The target is a cysteine-rich CPCC domain-containing protein from Flavobacteriales: MIELDLNSAINILSLDEYSKMTIEEIERMIDDEGFDKEEVFEYIRDRYTGIKLSYIEAKINNLYQLSINLLGTPKELFTCPCCNYKTILEKGNYQICRVCFWEDDGGDDEFKYSYVNHMTLKEGKENFKTKGAISEKFLKFVDVEGRLKYYKDDGSK

The starting design is a 65-residue minibinder: MKEISEERREELTKELVEALEKMTKAYNDGDTEEYNFAFLEALVFLQAMYPGISVEGFKDFLKRR

Here is the predicted structure of the unmutated complex.
């Protein structure tokens, strides 16, 4: 059994994704996002922040037919107020939840209109429940495995 | 099976060689953690160039050297 710390595991998964990209795909991301080359890898790597240990372990084991012992604690993220998944690195900083696509303006009042989301939080919650994102037009942007990847806040609702 | 450009292949080959050098050093130093990491790096780069190579095939190759 291979012991692997969490940071190393995230690096391996990020290298796997990056190494499979063509030069054209890398260059498109550089041009579209205004990245330099090093930022492409870090962008991929950032997607693994706060993800469940069980998901990372299973992905490595499946990709390489291994049985690793994954060591470490994932970064604890803040709860998205819309979907209750822990996806927000910094509260109230307009970060977009990868599970439901809610842009976190710091609001927690269900009835208050959120200008950046163009709806109330209550509307966002209902849309997520019925559509899988805060609106149908954002379905193509949410992480299709997001509900498998992120810890859910199991506090009272 | 192979759909990567010559330029990309050269990049991945360089990374593979560096990972293999890290494996050799880690083995000689008795650094199991670094060895395991470098092994996975090498496997990642090798499979990016040759998707049909298995982890067992790679292990067998290393033992025969």
């Amino acid at each position: 059994m291979i012991e692997l710390d969490l940071n190393s595991a995230i690096n391996i998964l990020s290298l796997d994704e990056y190494s499979k990209m063509t030069i054209e795909e890398i260059e498109r991301m550089i041009d579209d996002e205004g990245f330099d080359k090093e930022e492409v890898f870090e962008y991929i790597r950032d997607r693994y922040t706060g993800i469940k240990l069980s998901y990372i372990e299973a992905k490595i084991n499946n990709l390489y037919q291994l049985s690793i012992n994954l060591l470490g604690t994932p970064k604890e993220l803040f709860t998205c107020p819309c979907c209750n998944y822990k996806t927000i690195l910094e509260k109230g900083n307009y970060q977009i939840c990868r599970v439901c696509f809610w842009e976190d303006d710091g609001g927690d009042d269900e009835f208050k209109y959120s200008y950046v989301n163009h709806m109330t939080l209550k509307e966002g919650k209902e849309n997520f429940k019925t559509k899988g994102a805060i609106s149908e037009k954002f379905l193509k942007f949410v992480d299709v495995e997001g509900r498998l990847k992120y810890y859910k806040d199991d506090g009272s609702k | 099976m192979k759909e990567i450009s010559e330029e990309r292949r050269e990049e991945l080959t360089k990374e593979l060689v560096e990972a293999l050098e890290k494996m050799t050093k880690a083995y000689n130093d008795g650094d199991t953690e670094e060895y395991n990491f470098a092994f996975l790096e090498a496997l990642v780069f090798l499979q990016a160039m040759y998707p049909g190579i298995s982890v067992e095939g790679f292990k067998d190759f290393l033992k025969r050297r």

The site is largely helical, with hydrophobic side chains at target I12, L15, I23 and Y64, beside a strand carrying target I2 and L4. Binder helix 2 covers most of it, while helix 1 meets the stretch from target Y18 to I23. All structures here are predictions, and every outcome is computed from their interfaces rather than measured. Residues belong to the binder unless marked as the target's.

## Mutant 1

V to A at positions 44 and 55 brings a large predicted loss. In the starting reference, V44 sits against target L15, D16 and Y64, while V55 only grazes the site. Alanine probably leaves the central patch underfilled, although neither substitution is tested alone and the mutant cannot be placed reliably.

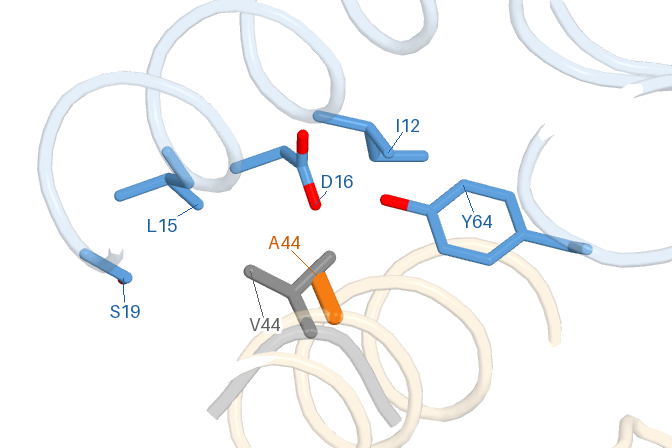
V to A at position 44 near target L15, D16 and Y64, with the old side chain gray, the new orange and target residues blue. The close-ups each come from a single predicted structure, whose polar contacts are dashed; the discussion ignores those that don't recur across predictions.

## Mutant 2

E to D at position 7, R to K at 8, V to F at 44 and Q to A at 47 together rank far lower. No dependable complex emerges. Lysine may fail to reproduce R8's hydrogen bonds to the backbone of target Y18 and M21, and phenylalanine may crowd the space that valine fills.

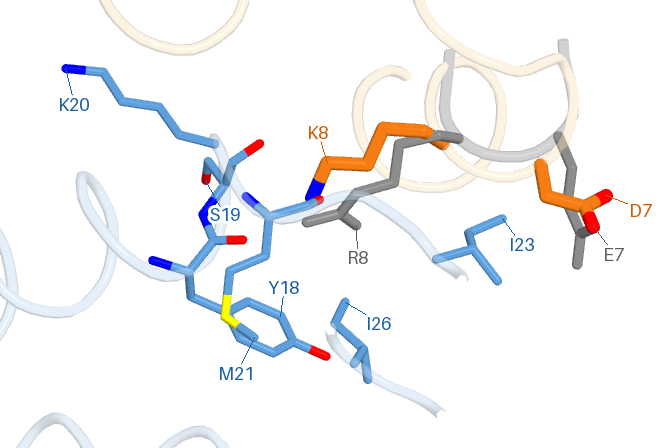
R to K at position 8 and E to D at 7, overlaid on the reference pose near target Y18, M21 and I23.

## Mutant 3

With E to W at position 7, R to W at 8, L to W at 43 and A to L at 48, the modelled interaction gets much weaker. The binder's placement becomes uncertain. Possible causes include losing arginine's hydrogen bonds and adding bulk where little A48 meets target S19.

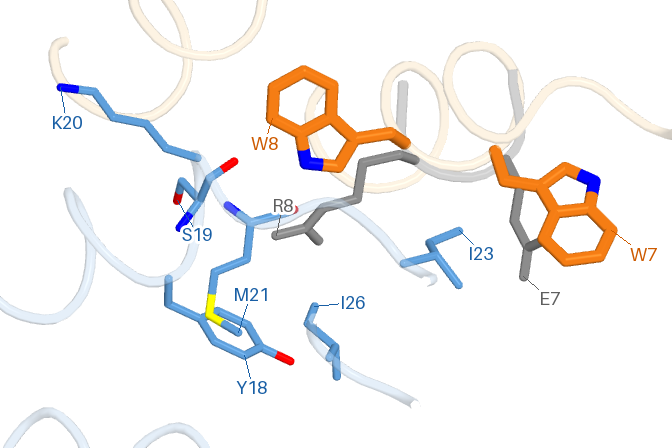
R to W at position 8 and E to W at 7, overlaid on the reference pose near target Y18, M21 and I23.

## Mutant 4

E to D at position 7 with F to L at 37 comes out behind in the prediction. The shorter D7 loses target I23. The F37 ring spans target S8, N11 and I12, whereas leucine keeps only the last, so reduced coverage at either position could be responsible.

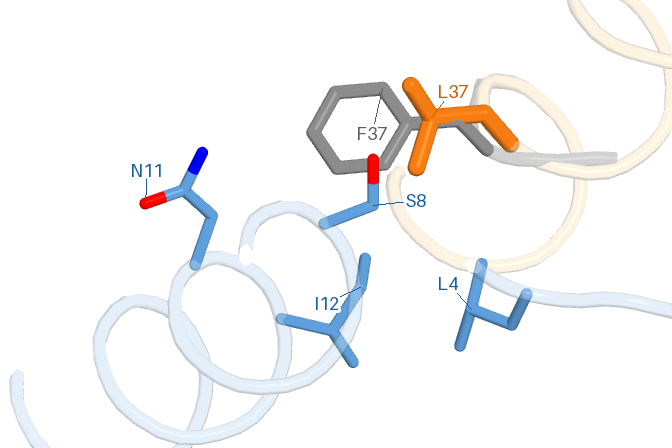
F to L at position 37, with target S8, N11 and I12.

## Mutant 5

Y to D at position 27 and K to R at 59 give a predicted gain, making this mutant the reference. Position 27 has no persistent target contact before or after. On helix 3, R59 newly brushes target I2 and L66, too lightly to explain the result convincingly.

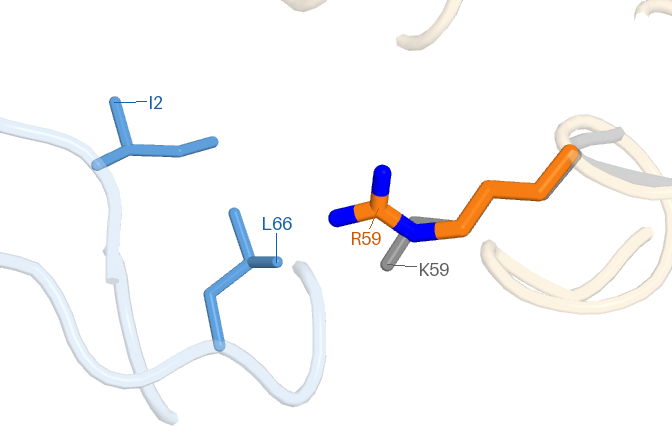
K to R at position 59, with target I2 and L66.

## Mutant 6

E to Q at position 11 plus F to L at 39 ranks far lower. In the reference, E11 skims target I23 and F39 has no lasting contact. The mutant lacks a reliable placement, and these sparse contacts do not say why.

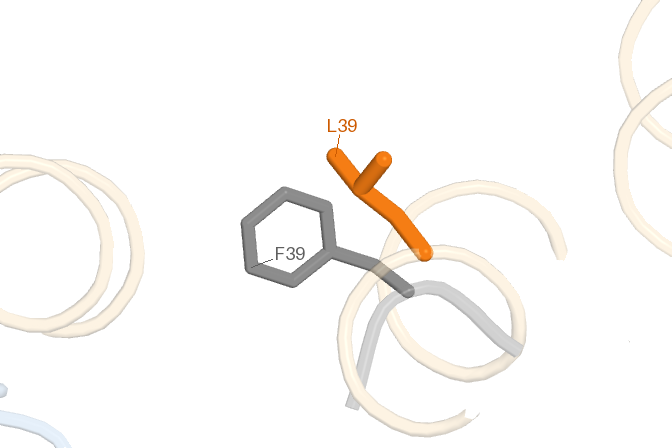
F to L at position 39, overlaid on the reference pose.

## Mutant 7

E to Q at position 11, now with A to S at 38, ranks higher and becomes the reference. Q11 rests against target I23, where a neutral amide may be better tolerated than a charge. S38 makes no steady contact, but N36 gains a hydrogen bond to the backbone of target E3, and F39 now meets target I2. In hindsight, L39 is the likelier liability in mutant 6, though Q11 and S38 cannot be credited separately.

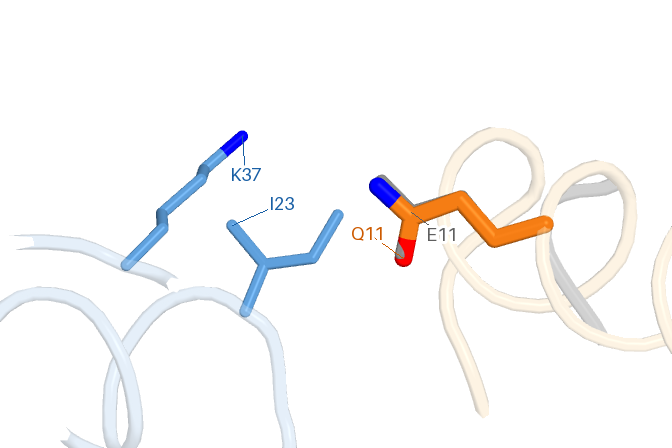
E to Q at position 11, with target I23 and K37.

## Mutant 8

E to G at position 18 and S to V at 54 cause a large predicted loss. Neither original residue holds the target, so contacts do not explain the uncertain complex. Glycine may destabilize helix 1, or branched valine may strain the loop at 54.

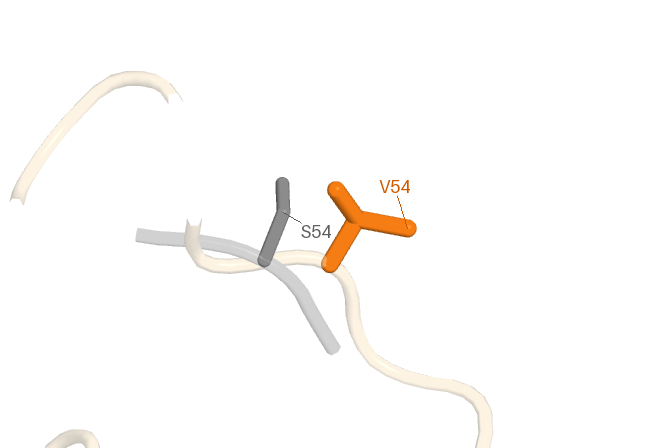
S to V at position 54, overlaid on the reference pose.

## Mutant 9

F to V at position 37 with F to L at 45 leaves the prediction essentially level, and the reference stands. V37 only grazes target L4, S8 and I12, while L45 retains target L15. E41 gains target I12, but the N36 hydrogen bond and the packing of F39 and V55 disappear. The substitutions may offset each other.

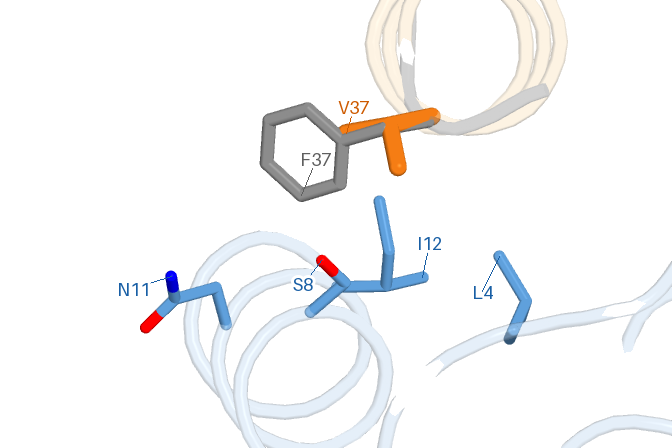
F to V at position 37, with target L4, S8, N11 and I12.

## Mutant 10

Combining E to I at position 7, Q to M at 11, E to Q at 41 and L to Y at 43 makes the modelled interaction much weaker. The binder shifts, and positions 7, 8 and 11 all lose target I23, although Q41 and Y43 keep their partners. Greater hydrophobicity near an isoleucine does not guarantee packing.

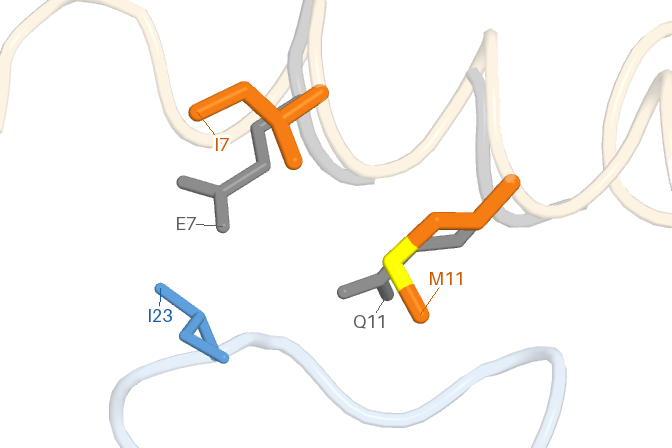
Q to M at position 11 and E to I at 7, with target I23.

## Mutant 11

K to W at position 2, F to L at 39, F to M at 45 and R to Q at 59 fall far behind in the prediction. No trustworthy arrangement is found. Tryptophan cannot replace the reference's salt bridge between K2 and target E25, and L39 is again suspect, since it removes the ring lying against target I2.

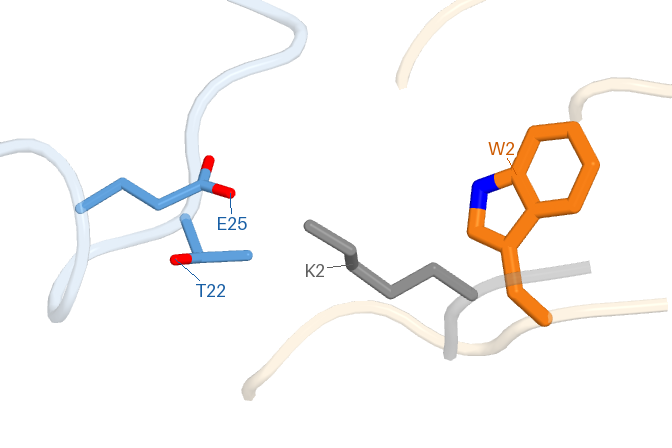
K to W at position 2, overlaid on the reference pose near target T22 and E25.

## Mutant 12

For K to I at position 2, L to A at 12, L to F at 40 and V to I at 55, the predicted loss is large. The complex is poorly defined. Besides removing the salt bridge, these substitutions shorten L12 beside target S19 and may overfill L40's space against target L4 and I12.

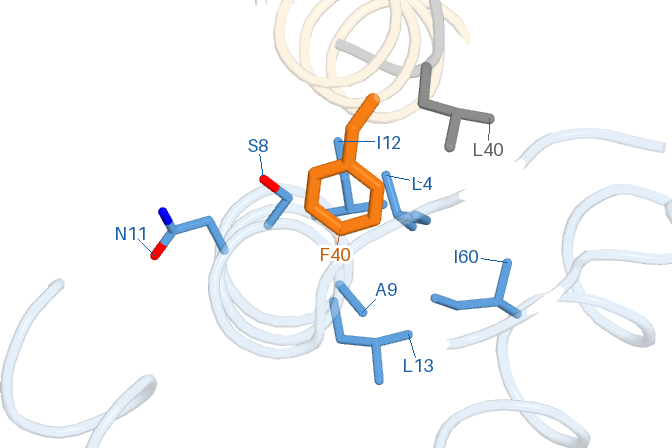
L to F at position 40, overlaid on the reference pose near target L4 and I12.

## Mutant 13

E to Y at position 7 and V to M at 55 rank far lower. The new residues keep their respective partners, target I23 and L66, yet N36 loses its hydrogen bond and F39 leaves target I2. The larger side chains may ease helix 2 away from the target strand.

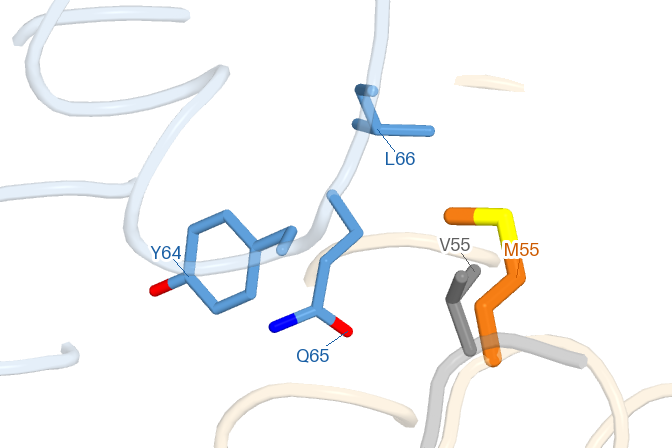
V to M at position 55, with target Y64, Q65 and L66.

## Mutant 14

After E to R at position 7 and F to M at 45, the modelled interaction gets weaker. R7 still meets target I23, and M45 target L15. The cost again seems to lie elsewhere: the N36 hydrogen bond goes, as does the packing of F39 against target I2 and V55 against target L66.

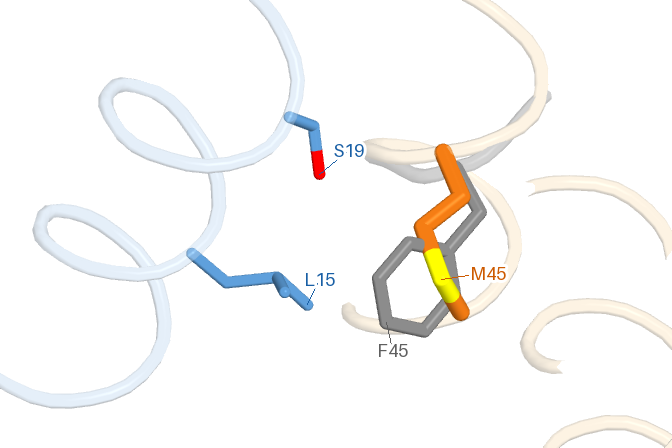
F to M at position 45, with target L15 and S19.

## Mutant 15

L to M at position 40 with E to D at 41 produces a large predicted loss. These conservative substitutions leave no reliable binding geometry. Flexible methionine may fit target L4 and I12 less snugly than leucine, and aspartate may be too short to lie along target L15.

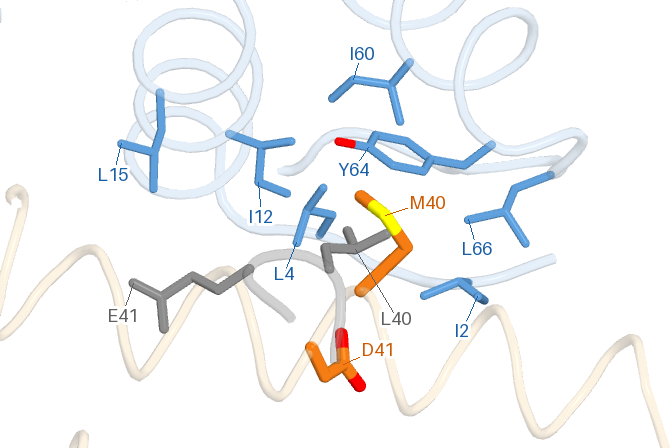
L to M at position 40 and E to D at 41, with target L4, I12 and L15.

## Mutant 16

E to Q at position 41, F to L at 45, Q to K at 47 and F to Y at 58 come out ahead in the prediction, and all enter the reference. Q41 and L45 retain target L15, while Y58 has no steady contact. Where Q47 only brushed target Y64, K47 lies against it, and L40 additionally reaches target L66. Lysine's long aliphatic stem plausibly suits the tyrosine ring, but its contribution is not isolated.

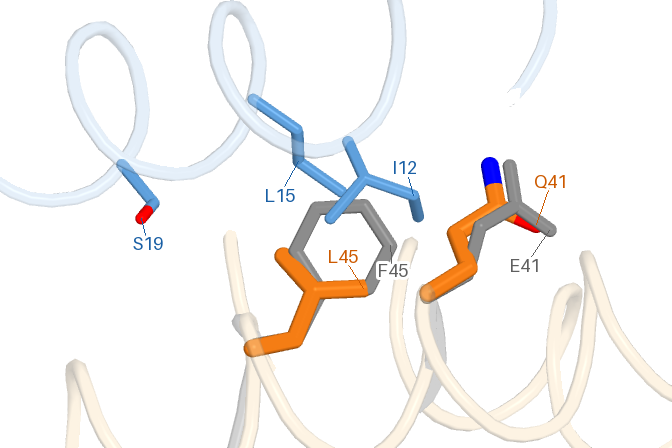
E to Q at position 41 and F to L at 45, with target I12, L15 and S19.

## Mutant 17

Q to L at position 41 and K to S at 47 rank far lower. The mutant's position on the target is unresolved. Serine is probably too short to cover target Y64, and branched leucine may fit beside target L15 less well than glutamine.

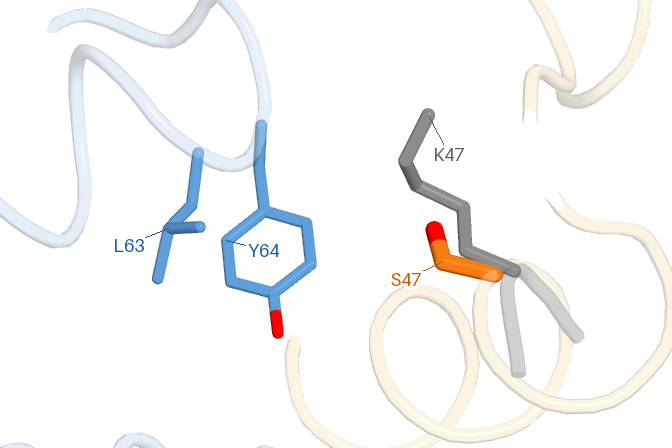
K to S at position 47, overlaid on the reference pose near target L63 and Y64.

## The final design

Mutant 16 is the best overall, with a confidently predicted interface that ranks far above the start: MKEISEERREQLTKELVEALEKMTKADNDGDTEEYNFSFLQALVLLKAMYPGISVEGYRDFLKRR

It carries D27 and R59 from mutant 5, Q11 and S38 from mutant 7, and its own Q41, L45, K47 and Y58.

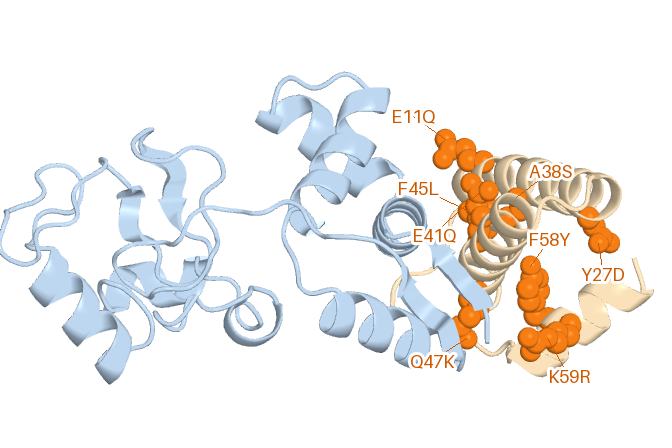
The final complex, with the target pale blue, the binder pale orange and side chains that differ from the start as orange spheres.

The predictions favor a closely fitted helix 2: medium aliphatic residues at 40 and 44 for target L4, I12 and L15, leucine at 43 and lysine at 47 for target Y64, glutamine at 41 and leucine at 45 for target L15, and a small residue at 48. They also favor keeping the rings at 37 and 39 and the N36 amide that reaches the target strand, although valine at 37 is tolerated alongside L45.

Around this core, the preferred design has K2 opposite target E25, R8 donating hydrogen bonds to the target backbone, E7 and Q11 against target I23, and compact V55 on target L66. Because the substitutions come in groups, what to avoid remains an inference: extra bulk at 7, 40, 43, 44 or 55, shorter side chains at 39, 41, 44 or 47, glycine within helix 1, and changes that preserve a local contact while loosening the hold on the target strand.